The binder covers a surface of a DUF2262 domain-containing protein from Apibacter adventoris where an acidic helix lies beside the C-terminal strand, with hydrophobic side chains among the charges. The binder is a 113-residue nanobody, numbered sequentially rather than by an antibody scheme.

Target sequence: MNHMEFINNFQIKNNQLIGVMTIPNLYDSVEFSFNIEKKAADISDFKELINKSKDFIIQLDKNKISKITTFVSEEITDAAYEGIDYEYSKQDIYKLKNDLKIKRINFYNEDMIIFFESNKIFTEMKISCQMDYEFNIEDITVG

Starting nanobody: QVQLVESGGGLVQPGRSLRLSCAASGYEGIIIRMAWYRQAPGKQRELVASIFSRGRAKYADSVKGRFTISRDNGKNTVYLQMNSLKPEDTAVYYCNVQSGEYWGQGTQVTVSS

Predicted complex (target, then binder):
């Protein structure tokens, strides 16, 4: 796939390019934004960020997704059961991992935020993961 | 309202120790990562250490081996044990939850003769 040919309906608002993208071999449709520091006149103002993000998406395979969702599920499960009368197990972690689906990726110059939906376990909370372009997880947010 | 309350700062001589603490309250989600940043006069705020709920920690190179981050998940409290303090550690230290979003007011650490 020529990495950015997957969408027909995108918008530019101020410093954002917003649309829907395909992640090859994993997702047919993921919401995205490209965020730059200055107001944009057209899509060419996002060229550098799009190219950087394209390099990241090419590397994002099933193994990388699995490592990300495992790390996220481990940390959330441990925190969620803190202070209650229940010792979580690997099954609790796998249950959440299998429930996590990428909904949106917001790309920035130095990092990105991946938003997950959890339709069975954390239906009323937003789950996100802040990651750099080297696949290091910098933060996890549930709220 | 999310509140982060830092304490434990002060004036100390080089080579001495300080222990910072920060208690978080009012966060309506689940706190996964807690962190300490610092900002010296005229410089940008920099990450000092961060810790995830399972105890996985990261440190700035300048503090590795001297500082230890830890947390009490039951109290939503993060600690920074600062040993072998140097004048270059002088800064306002800030507690952080959710990178770039929730910050404490800061606690001053001054390392001077």
């Amino acid at each position: 796939m020529n990495h950015m040919e997957f969408i027909n309906n995108f918008q530019i608002k101020n410093n954002q390019l917003i649309g829907v993208m395909t992640i090859p071999n994993l997702y047919d449709s993921v919401e995205f934004s490209f965020n730059i520091e200055k107001k944009a006149a057209d899509i060419s103002d996002f060229k550098e960020l799009i190219n950087k993000s394209k390099d990241f998406i090419i590397q994002l395979d099933k193994n990388k997704i699995s490592k990300i969702t495992t790390f996220v599920s481990e940390e959330i499960t441990d925190a969620a059961y803190e202070g209650i009368d229940y010792e979580y197990s690997k099954q609790d972690i796998y249950k959440l991992k299998n429930d996590l689906k990428i909904k949106r990726i917001n790309f920035y110059n130095e990092d990105m935020i991946i938003f997950f939906e959890s339709n069975k376990i954390f239906t009323e909370m937003k789950i996100s993961c802040q990651m750099d372009y080297e696949f290091n997880i910098e933060d996890i947010t549930v709220g | 309202q999310v509140q982060l309350v830092e304490s434990g700062g002060g004036l100390v001589q080089p080579g001495r120790s300080l222990r910072l603490s920060c208690a978080a309250s009012g966060y309506e989600g689940i706190i996964i990562r807690m962190a300490w940043y610092r900002q010296a006069p005229g410089k940008q705020r920099e990450l000092v250490a961060s810790i995830f709920s399972r105890g996985r920690a990261k440190y700035a190179d300048s503090v590795k081996g001297r500082f230890t981050i830890s947390r009490d998940n039951g109290k939503n409290t993060v600690y920074l044990q600062m040993n072998s303090l140097k004048p270059e550690d002088t800064a306002v230290y800030y507690c952080n939850v959710q990178s770039g979003e929730y910050w404490g007011q800061g606690t001053q650490v001054t390392v001077s003769s």

All structures and effects on binding are computed predictions, not measurements. Each candidate is made from the incumbent, the best design so far.

## Candidate 1: R33Y

In CDR1, binder R33 hydrogen-bonds to the backbone of target E138 and rests against D139. The R33Y substitution is predicted to reduce affinity sharply and is dropped. No reliable pose emerges, but an uncharged, rigid ring probably suits this acidic stretch less well than arginine.

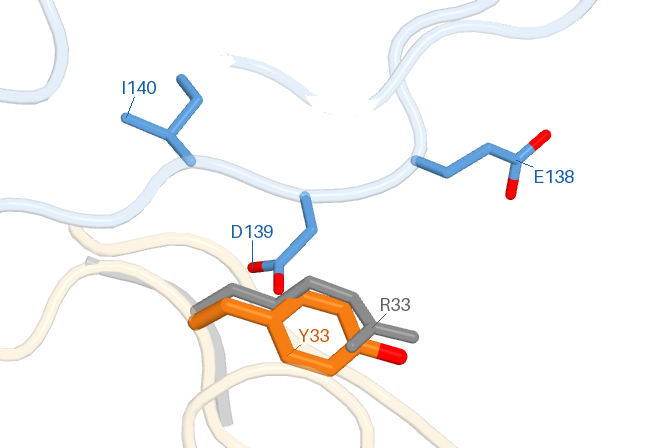
R33Y beside target E138, D139 and I140, with the old side chain gray, the new one orange and target residues blue. These views use one predicted model apiece and draw its polar contacts as dashes; the text follows the consensus of the predictions, so the two can differ.

## Candidate 2: Y27N

Binder Y27, also in CDR1, hydrogen-bonds to the backbone of target V142. The model suggests that Y27N leaves affinity lower than before, so tyrosine stays. N27 makes no lasting contact, probably being too short. Binder I30 also loses target V142, and new hydrogen bonds to target E82 and D139 apparently do not compensate.

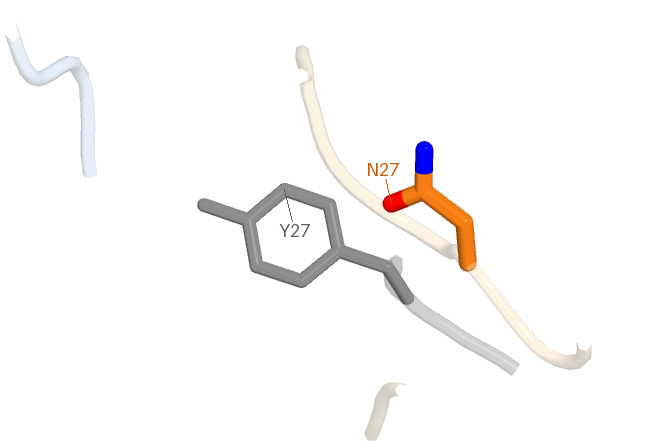
Y27N, with the old binder laid onto the new pose and no target residue near enough to draw.

## Candidate 3: R56S

In CDR2, binder R56 lies against target F71 and forms salt bridges with E74 and E75. With R56S in place, predicted binding is stronger, and this candidate becomes the incumbent. S56 retains only the F71 contact. Binder S53 trades hydrogen bonds to target E75 for one to D78, and binder S99 gains one to target D139. The salt bridges appear dispensable, perhaps because a smaller residue lets the loop settle differently on the helix.

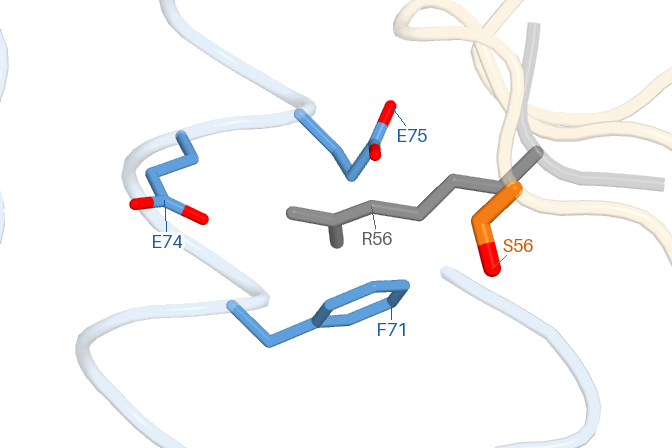
R56S beside target F71, E74 and E75.

## Candidate 4: F52H

Binder F52 in CDR2 spans the target's helix and strand, touching F71, E75, D139 and I140. F52H is expected to weaken the complex greatly and is discarded. The variant cannot be placed with confidence. Histidine is smaller and more polar, and likely a poor partner for target F71 and I140.

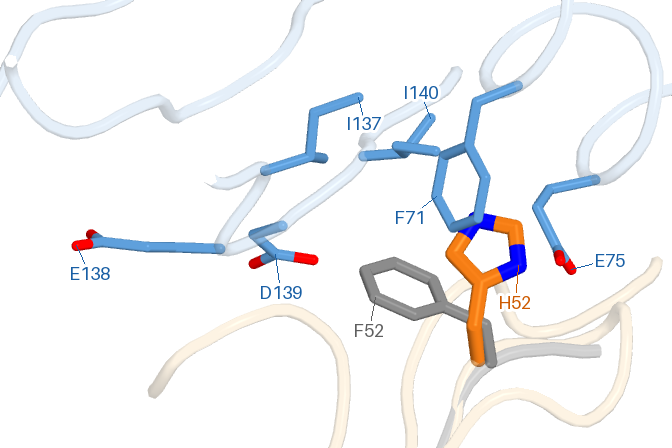
F52H laid onto the earlier design's pose, with target F71, E75 and I137 to I140.

## Candidate 5: G100N

Binder G100 in CDR3 has no stable contact with the target. In silico, G100N should not appreciably alter affinity, and the incumbent stands. N100 finds no partner either, which probably explains the indifference.

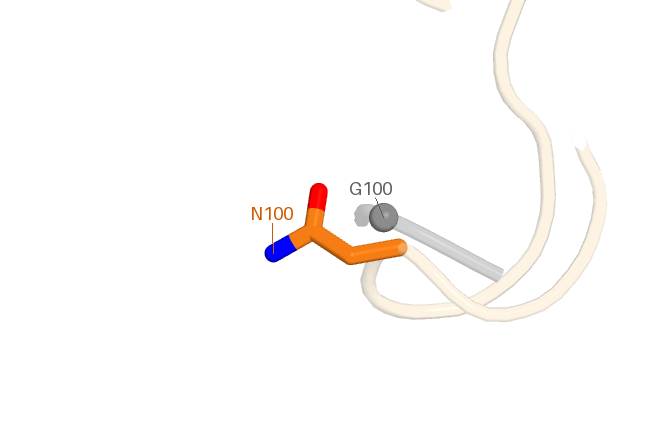
G100N, with no target residue close enough to draw.

## Candidate 6: E101G

The next CDR3 residue, E101, likewise makes no persistent contact. The E101G substitution is predicted to be roughly neutral for affinity and is not kept. G101 stays clear of the target, and the loss of a hydrogen bond from binder S99 to target D139 has no evident net cost.

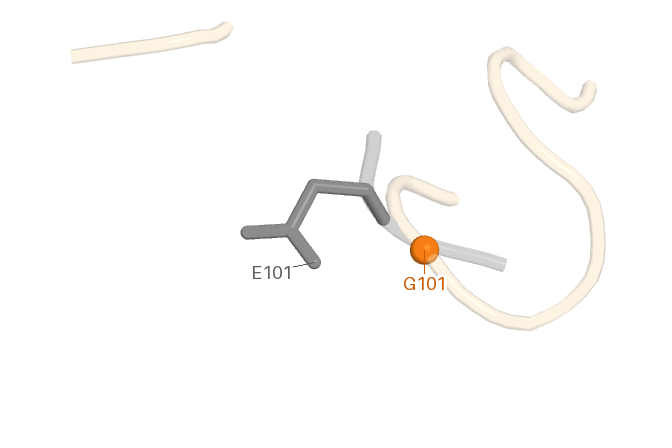
E101G, with no target residue within drawing range.

## Candidate 7: Q98A and G100N

Two CDR3 mutations come together: binder Q98 lies against target T141, while G100 has no regular partner. The model suggests that the pair leaves affinity higher than before, and both are carried forward. A98 only grazes T141 and N100 remains free, while binder Y27 and I30 gain hydrogen bonds to the backbone of target V142. Since G100N alone is neutral, Q98A is the likelier cause, perhaps by letting CDR1 approach the strand, though it is not tested alone.

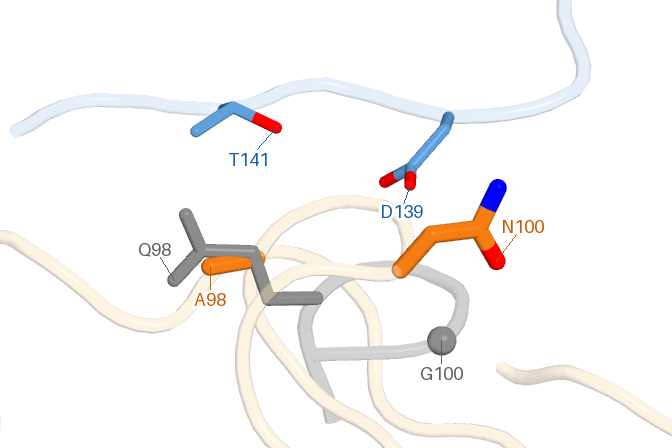
Q98A and G100N, with target D139 and T141.

## Candidate 8: A98L

Binder A98 now just brushes target T141. With A98L in place, modelled binding is weaker than for the incumbent, which keeps alanine. L98 makes only marginal contact with target D139 and T141, and binder I30 loses its backbone bond to target V142. The added bulk may disturb the fit along the strand while supplying little packing.

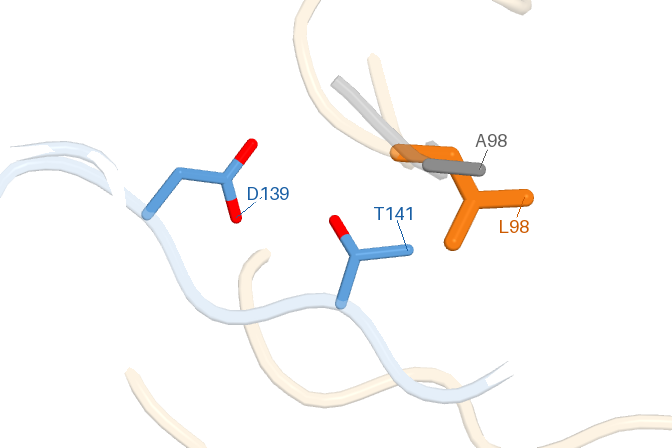
A98L beside target D139 and T141.

## Candidate 9: S99F

Binder S99 in CDR3 hydrogen-bonds through its backbone to target D139. S99F is expected to weaken the complex severely and is rejected. F99 keeps that bond and touches target I113, S128, C129, Q130, D139 and T141. These added contacts do not explain the loss, and show that touching more of the target need not help.

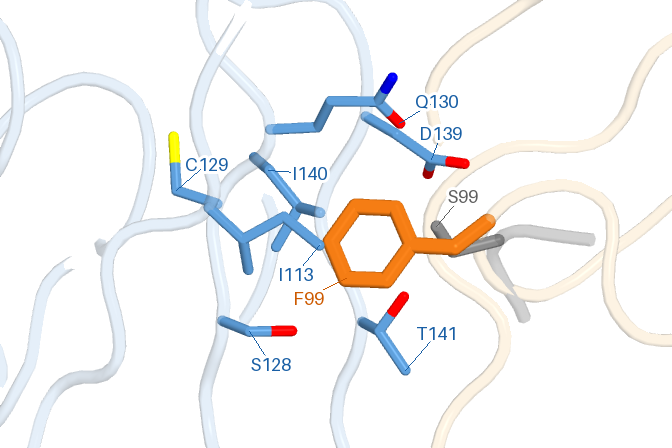
S99F among target I113, S128 to Q130 and D139 to T141.

## Candidate 10: I32Q

Binder I32 in CDR1 sits between helix and strand, against target E75, I76, I140 and V142. In silico, I32Q should lower affinity substantially, so the incumbent is unchanged. No dependable pose is found. A polar amide would probably lack hydrogen-bond partners in this largely hydrophobic groove.

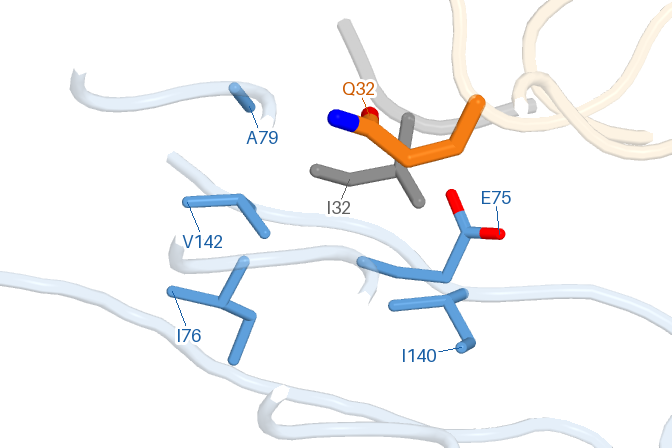
I32Q with target E75, I76, A79, I140 and V142.

## Candidate 11: R33V

In the incumbent, binder R33 bonds to the backbone of target E138 and both touches and salt-bridges D139. The R33V substitution reduces predicted affinity and is set aside. V33 still touches D139 but can make neither polar interaction, a loss that new contacts from binder F52 to target I137 and E138 seemingly fail to offset.

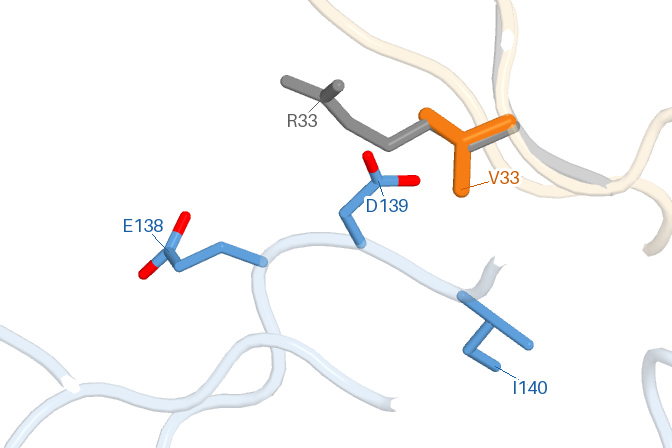
R33V beside target E138, D139 and I140.

## Candidate 12: F52Y

This mutation adds a hydroxyl to binder F52, the ring contacting target F71, E75, D139 and I140. The model suggests that F52Y leaves affinity far lower, and phenylalanine is retained. Y52 loses the D139 contact, and the backbones of binder S53 and R54 lose their bonds to target E75, although R54 gains a salt bridge there. As with histidine, a polar group seems unwelcome, and here it may displace CDR2.

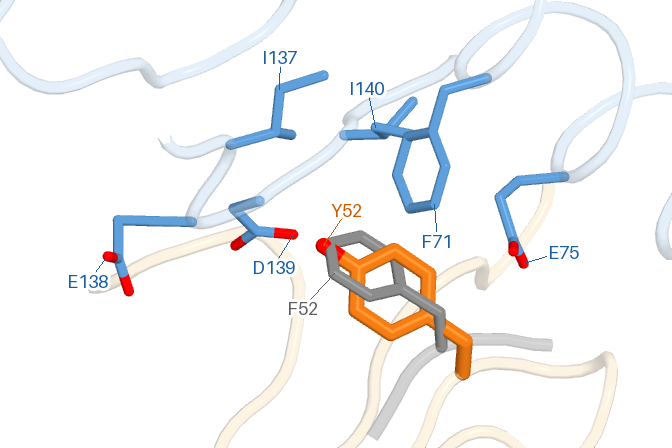
F52Y with target F71, E75 and I137 to I140.

## Candidate 13: R33K

This mutation preserves the charge of binder R33, which engages target D139 and the backbone of E138. With R33K in place, computed binding is weaker than for the incumbent, so arginine remains. K33 makes the same kinds of contact, leaving the difference unexplained. Arginine's broader guanidinium group may simply hold both partners with better geometry.

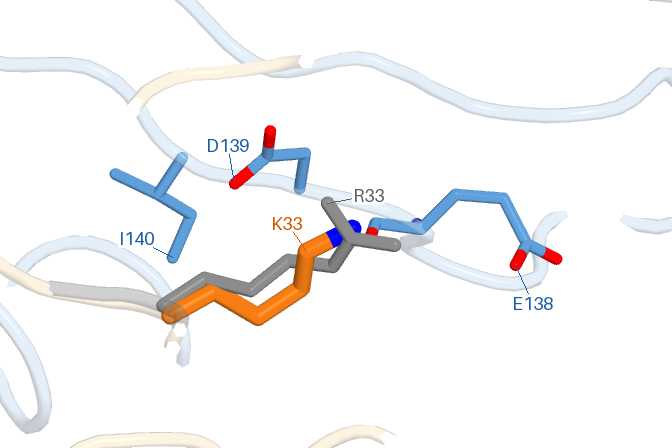
R33K beside target E138, D139 and I140.

## Candidate 14: I32E

Glutamate replaces binder I32, which contacts target E75, I76, I140 and V142. I32E is expected to weaken the complex greatly and is not adopted. The nanobody takes a different pose, with E32 touching target F115 and T141 and forming a salt bridge with K126. Burying a negative charge beside target E75 is presumably too costly for the original pose.

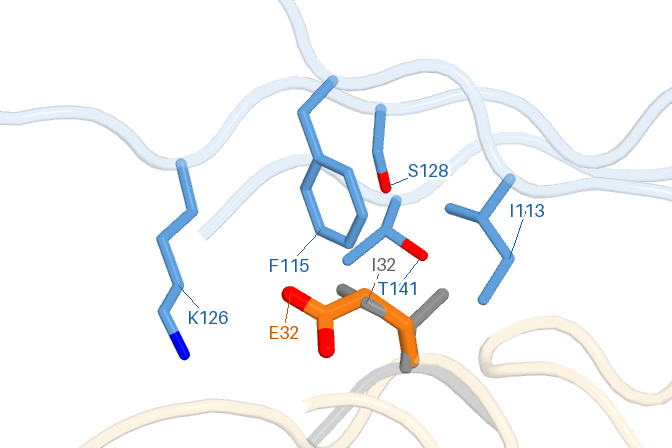
I32E, with the old binder laid onto the new pose, near target I113, F115, K126, S128 and T141.

## Candidate 15: I32V

Valine shortens binder I32 by one carbon in the same groove. In silico, I32V should raise affinity, and this candidate becomes the incumbent. V32 keeps target E75, I76 and I140 but no longer reaches V142. Binder S53 gains contact with target D78 and a hydrogen bond to the backbone of A79. A smaller side chain that remains nonpolar may let CDR2 sit closer to the helix.

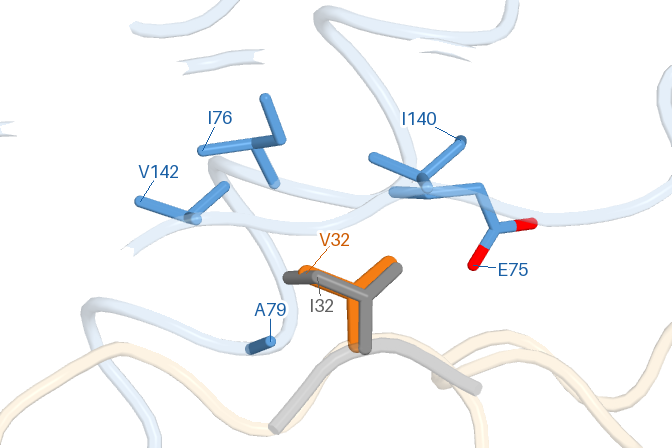
I32V with target E75, I76, A79, I140 and V142.

## Candidate 16: I30W

Binder I30 in CDR1 nestles against target A79, A80, F122, M125 and V142, and pairs with V142 backbone to backbone. The I30W substitution is predicted to reduce affinity and is dropped. W30 keeps all these contacts and adds target I76, so they offer no clear explanation, though the large indole may crowd the site.

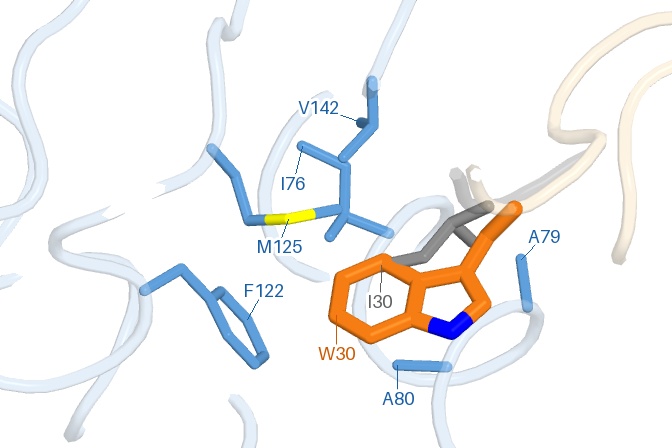
I30W among target I76, A79, A80, F122, M125 and V142.

## Candidate 17: A98D

Aspartate replaces binder A98, which lightly touches target T141. The model suggests that A98D leaves affinity much lower, and alanine stays. The pose shifts, D98 only skims target Y108, and binder framework residue G74 loses its backbone bond to target E82. Repulsion from nearby target D139 is a plausible cause.

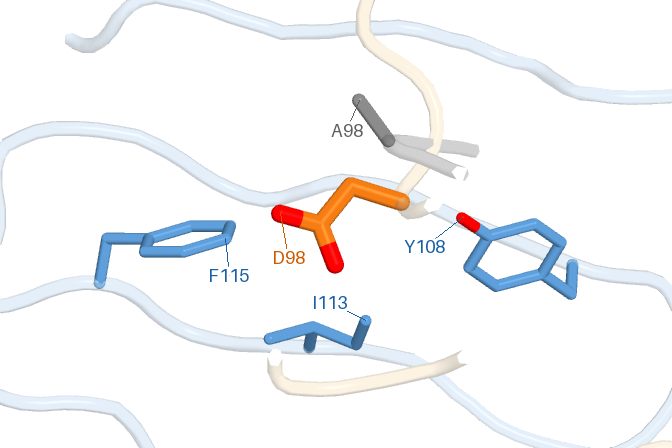
A98D, with the old binder laid onto the new pose, near target Y108, I113 and F115.

## Final design

The best design is candidate 15, which carries I32V, R56S, Q98A and G100N. Its interface is modelled with confidence, and its predicted binding is far stronger than that of the starting nanobody.

Final sequence: QVQLVESGGGLVQPGRSLRLSCAASGYEGIIVRMAWYRQAPGKQRELVASIFSRGSAKYADSVKGRFTISRDNGKNTVYLQMNSLKPEDTAVYYCNVASNEYWGQGTQVTVSS

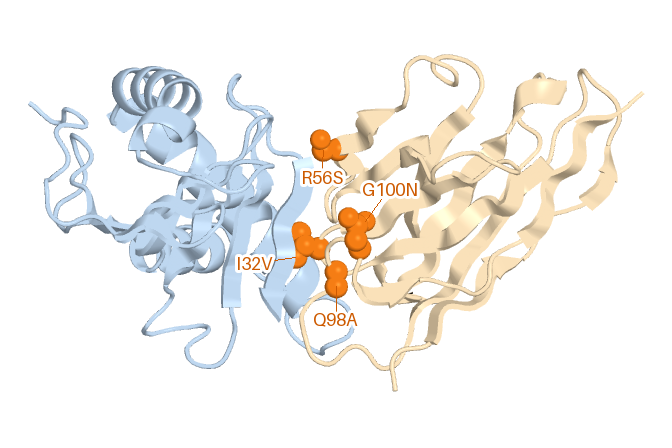
The whole final complex, with the target pale blue, the binder pale orange and side chains that differ from the start as orange spheres.

## What this target wants

The predictions favor closely fitted nonpolar side chains between the target's helix and strand: isoleucine at binder position 30, valine at 32 and phenylalanine at 52. Polar contacts surround this core. On the strand, binder Y27 and the I30 backbone bond to target V142, and arginine is preferred at binder position 33 for target E138 and D139. On the helix, binder S53 and R54 engage target E74, E75, D78 and A79, although neither position is varied.

At the margins, the predictions favor small binder residues, with serine at 56 and 99 and probably alanine at 98, while 100 and 101 tolerate the mutations tried. They disfavor polar groups at 32 and 52, added bulk at 30, 98 and 99, and negative charge at 32 or 98 facing this acidic surface.